Mutating a minibinder against a Staphylococcus aureus PIN domain

The target was a PIN domain from Staphylococcus aureus: MMAIDYNLNNTELPVEKDIFIDNNILIYLFNPNTVNDYGYSNFLSDALEKNCKLYINSQVISEFVNTLCRVSFYEYKNQNSLPPNYDYKREFRNTEYFQTVYQGALQIVSNEILPITTVSTIDLQHITSSLLYNHELLDYNDCIIVSQCLAENIAIVTHDRDIINCSENIEVYHY

The starting binder was: MSDRQEEGVREKAEKYFPDNPEAKAEAIEIAQVFYDYFRTGSKKLQIELFLKRKAFNNKYGNFGLSMLYDPDEAVE

Every structure and outcome here was predicted by computation, and none came from an assay.

1. After the first mutation, leucine in place of Phe50, the binder was predicted to hold the target more loosely than the parent sequence did. From binder helix 3, the ring had rested against target Leu29, Phe30, Ser41 and Leu44. Leucine reached only Leu44 and Ser45, suggesting it was too small for this largely hydrophobic patch. Phe50 stayed.

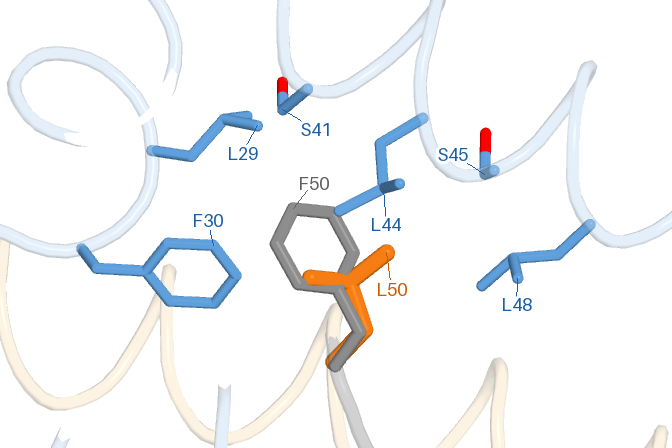
Leucine (new, orange) in place of Phe50 (old, gray), with target residues including Leu29, Phe30 and Leu44 in blue. Only one of the repeated predictions is pictured each time, with dashes for its possible hydrogen bonds; a bond that most other predictions lack is treated as absent in the text.

2. Arginine in place of Lys43, histidine in place of Asn58 and isoleucine in place of Pro71 were together predicted to benefit binding. Arg43 kept the hydrogen bond to target Asn51, while Ile71 gave up proline's contact with target Asn111. Where Asn58 had only grazed the target, His58 hydrogen-bonded to its loop backbone at Pro32 and Thr34. That may have helped, but the binder also shifted, and no mutation was tested alone. All three were carried forward.

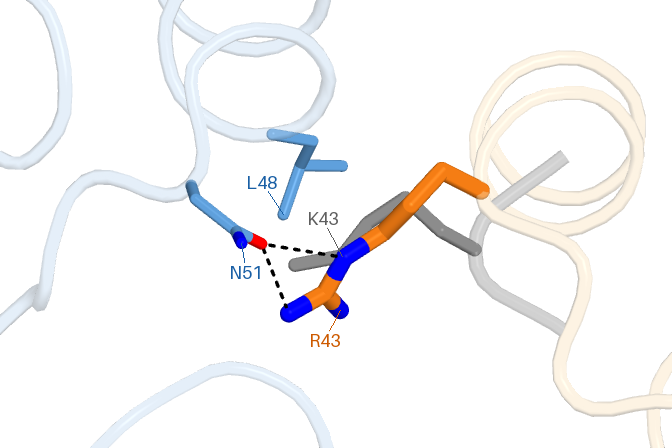
Arginine in place of Lys43, beside target Leu48 and Asn51.

3. With tyrosine in place of Asn62, modelled engagement of the target was far worse than with the parent sequence. On binder helix 4, asparagine had skimmed target Pro32 and Val101; tyrosine lay against Pro32 and Leu68. Elsewhere, binder Phe38 met target Pro115, and binder Leu65 left target Ile108. Perhaps fitting the ring disturbed the wider interface. The mutation was dropped.

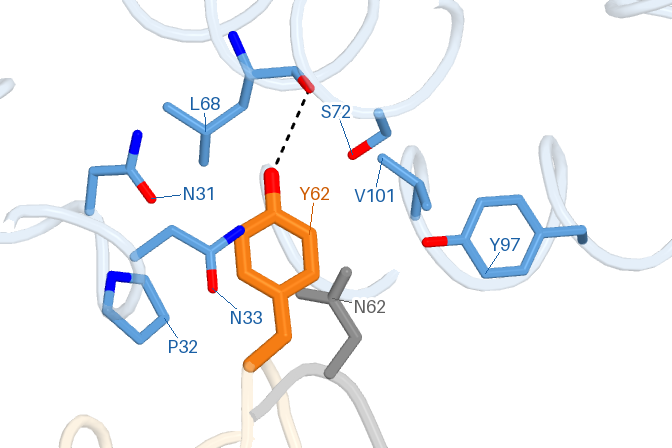
Tyrosine in place of Asn62, near target Pro32, Leu68 and Val101.

4. This step put methionine in place of Arg43, tryptophan in place of Gln46 and methionine in place of Arg53, and the computed verdict was strongly destabilizing for binding. No reliable bound arrangement emerged. In the parent sequence, these residues had respectively hydrogen-bonded to target Asn51, touched target Leu48 and formed a salt bridge with target Glu112. Removing both positive charges plausibly hurt, as might tryptophan's bulk.

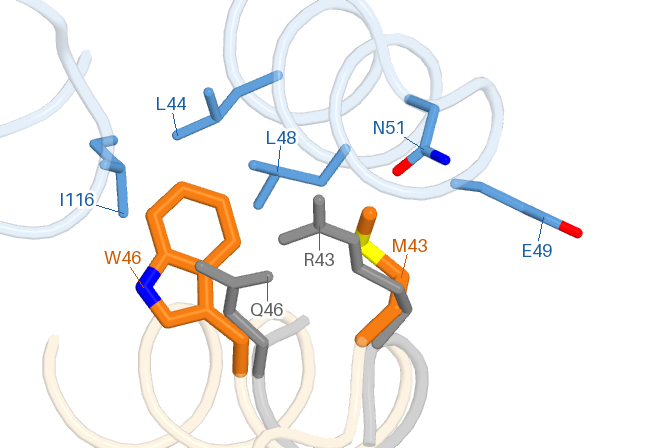
Methionine in place of Arg43 and tryptophan in place of Gln46, overlaid on the parent's pose near target Leu48 and Asn51.

5. Due to leucine in place of Phe50 and methionine in place of Arg53, the predicted interaction was severely undermined. The binder could not be placed with confidence. Leucine alone had cost less, which suggested that Arg53, with its salt bridge to target Glu112, also mattered.

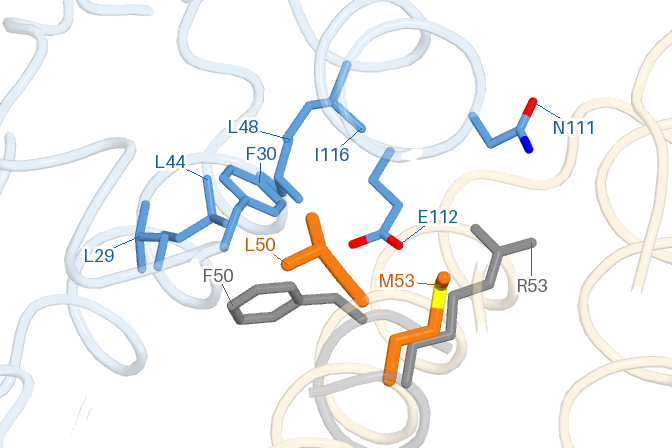
Leucine in place of Phe50 and methionine in place of Arg53, with target Phe30, Leu44 and Glu112.

6. After receiving glutamate in place of Ile47, valine in place of Phe50 and glutamine in place of Lys54, the binder was expected to hold on far more loosely. Its position was uncertain. It had lost the ring and a salt bridge to target Asp37, and carried an acid where isoleucine had touched target Glu49. Any of these could have contributed.

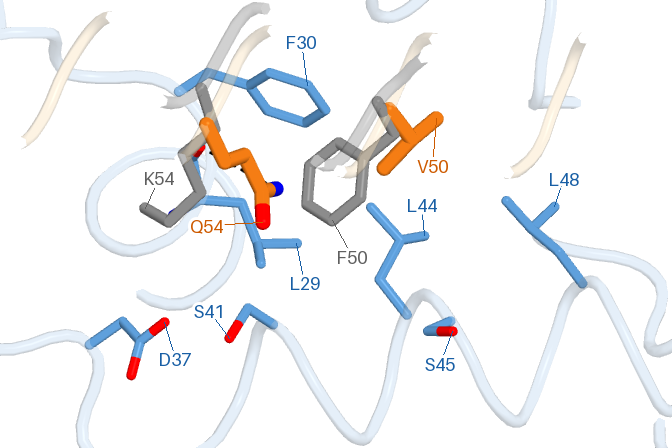
Glutamine in place of Lys54 and valine in place of Phe50, with target Phe30, Asp37 and Leu44.

7. Histidine in place of Lys54 and isoleucine in place of Asn62 were predicted to be highly detrimental to binding. Lysine had bonded to the target backbone at Tyr28 and Leu29 and paired with Asp37. Histidine, shorter and mostly uncharged, hydrogen-bonded to Leu29 and Asp37 but lost the Tyr28 bond and the salt bridge, a likely cost. Ile62 only brushed target Pro32, and the binder shifted.

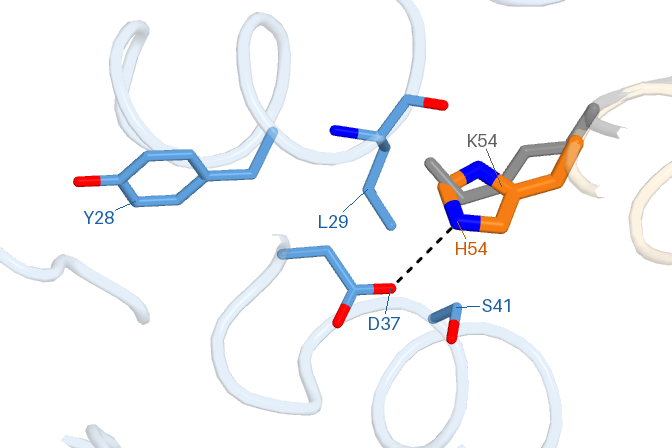
Histidine in place of Lys54, among target Tyr28, Leu29, Asp37 and Ser41.

8. With leucine in place of Phe38 and tyrosine in place of Asn62, the target was predicted to be engaged far better than by the parent sequence. Tyr62 now lay across target Pro32, Val101 and Gly104, a nonpolar surface suited to a ring. Position 38, on binder helix 2, made no lasting target contact before or after. Yet the same tyrosine had fared badly with Phe38, so leucine apparently let it settle differently. Both mutations were kept.

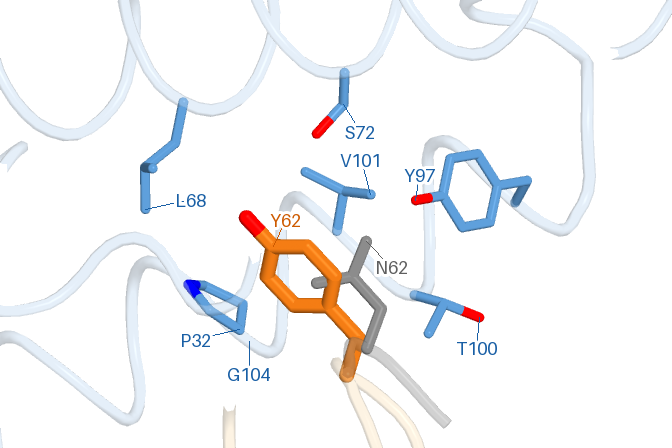
Tyrosine in place of Asn62, with target Pro32, Val101 and Gly104.

9. The next mutation was leucine in place of Asp72, and the computed verdict was stabilizing for binding. On binder helix 4, aspartate had scarcely reached target Asn111, and leucine found no steady partner. The benefit was probably indirect: binder Asn57 and Ser66 gained hydrogen bonds to target Glu112 and Gln107 respectively, and binder Tyr69 met target Ile108. Leu72 joined the parent sequence.

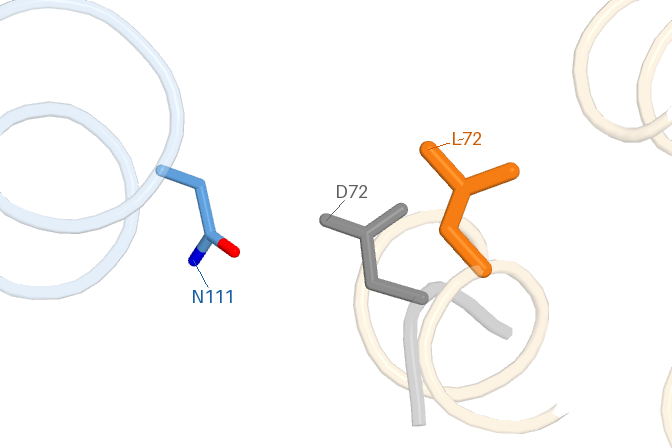
Leucine in place of Asp72, shown with target Asn111.

10. Due to aspartate in place of Ile47, alanine in place of Arg53 and glycine in place of Leu65, the modelled interaction was badly undermined. No dependable complex emerged. The mutations removed hydrophobic side chains that had covered target Leu48, Pro32 and Ile108, along with the salt bridge to target Glu112. Glycine may also have loosened binder helix 4.

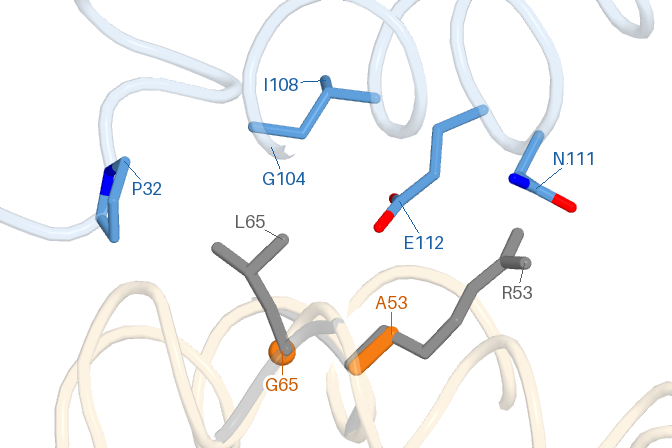
Glycine in place of Leu65 and alanine in place of Arg53, overlaid on the parent's pose near target Ile108 and Glu112.

11. After taking tryptophan in place of Tyr69, the binder was predicted to hold on more loosely than the parent sequence. The larger ring kept its contact with target Asn111 and hydrogen bond to Glu112, but lost Gln107 and Ile108. Tyrosine's shape seemed to suit this target helix better, and it stayed.

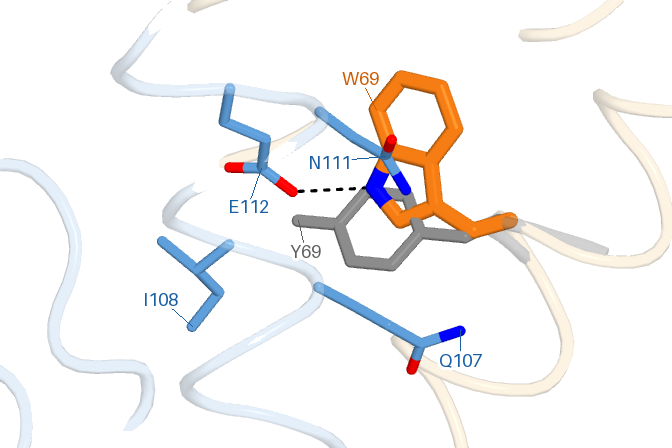
Tryptophan in place of Tyr69, beside target Gln107, Ile108, Asn111 and Glu112.

12. Alanine in place of Ile47 was predicted to be roughly neutral for binding. Alanine still touched target Ser45 and Glu49, but not Leu48. Binder Arg43 now leaned on that leucine, perhaps compensating. Bulk at position 47 thus seemed dispensable, though isoleucine was retained.

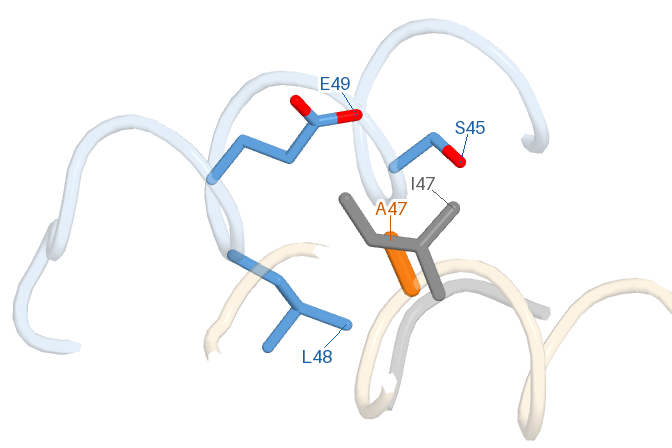
Alanine in place of Ile47, facing target Ser45, Leu48 and Glu49.

13. With valine in place of Arg43 and methionine in place of Lys54, predicted engagement was far worse. Both new side chains hardly reached the target. Gone were arginine's hydrogen bonds to target Leu48 and Asn51, and lysine's backbone bonds and salt bridge to target Asp37. Nonpolar groups presumably could not replace these polar links.

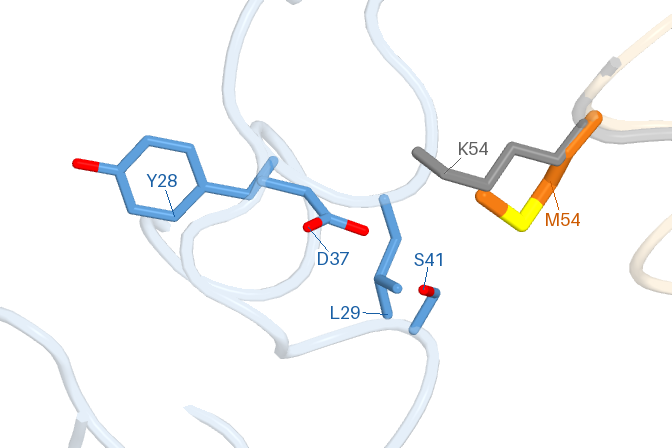
Methionine in place of Lys54, near target Tyr28, Leu29 and Asp37.

14. This step put glutamate in place of Arg43 and threonine in place of Tyr62, and the computed verdict was strongly destabilizing for binding. With no trustworthy placement, the causes could only be inferred. Glutamate could not donate arginine's hydrogen bonds, and threonine was probably too small to span target Pro32, Val101 and Gly104.

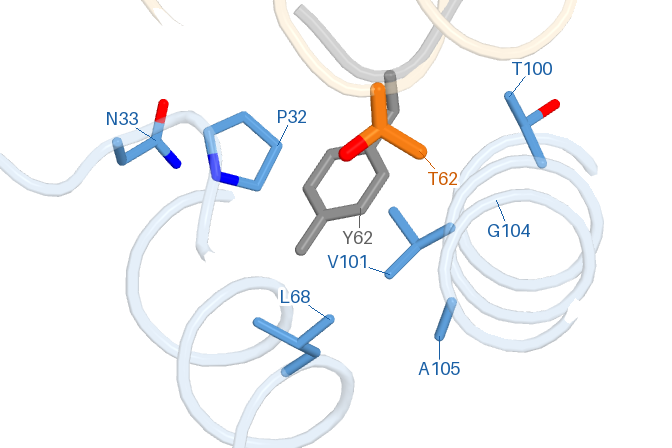
Threonine in place of Tyr62, near target Pro32, Val101 and Gly104.

15. Due to threonine in place of Ile47 and arginine in place of Tyr69, the predicted interaction was undermined. Thr47 kept only target Ser45, and Arg69 only target Asn111, losing the hydrogen bond to target Glu112. Since alanine had been tolerated at position 47, the missing tyrosine was the likelier cause, though this was not isolated. Neither mutation was kept.

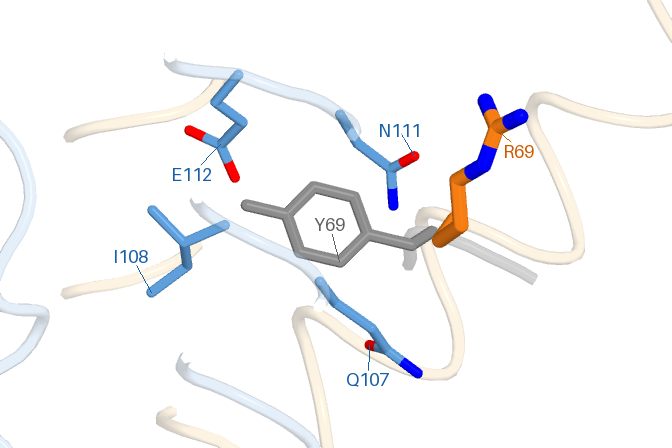
Arginine in place of Tyr69, beside target Gln107, Ile108, Asn111 and Glu112.

The best design was the one from step 9: MSDRQEEGVREKAEKYFPDNPEAKAEAIEIAQVFYDYLRTGSRKLQIELFLKRKAFNHKYGYFGLSMLYDILEAVE

It carried Leu38, Arg43, His58, Tyr62, Ile71 and Leu72, and was predicted to bind far better than the start, through a confidently modelled interface.

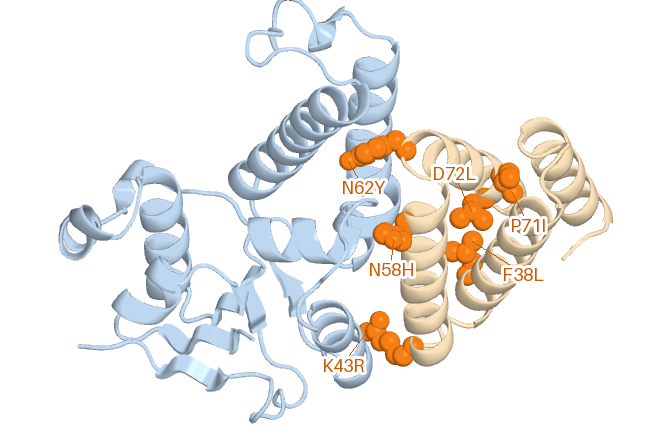
The final complex, with the target pale blue, the binder pale orange and the mutated side chains as orange spheres.

So what did this target want? On binder helix 3, the predictions favored an aromatic Phe50 against target Leu29, Phe30 and Leu44. Around it they favored long, positive side chains: Arg43 for target Asn51, Arg53 for target Glu112 and Lys54 for target Asp37, with His58 bonding to the target's loop backbone. On helix 4, they favored Tyr62 and hydrophobic Leu65 over target Pro32 and Gly104, and Tyr69 along target Gln107, Ile108 and Glu112. Binder Leu38 and Leu72 appeared to help indirectly, and position 47 tolerated alanine. The predictions argued against shrinking Phe50, replacing Tyr69, stripping the positive charges, or introducing Tyr62 while Phe38 remained.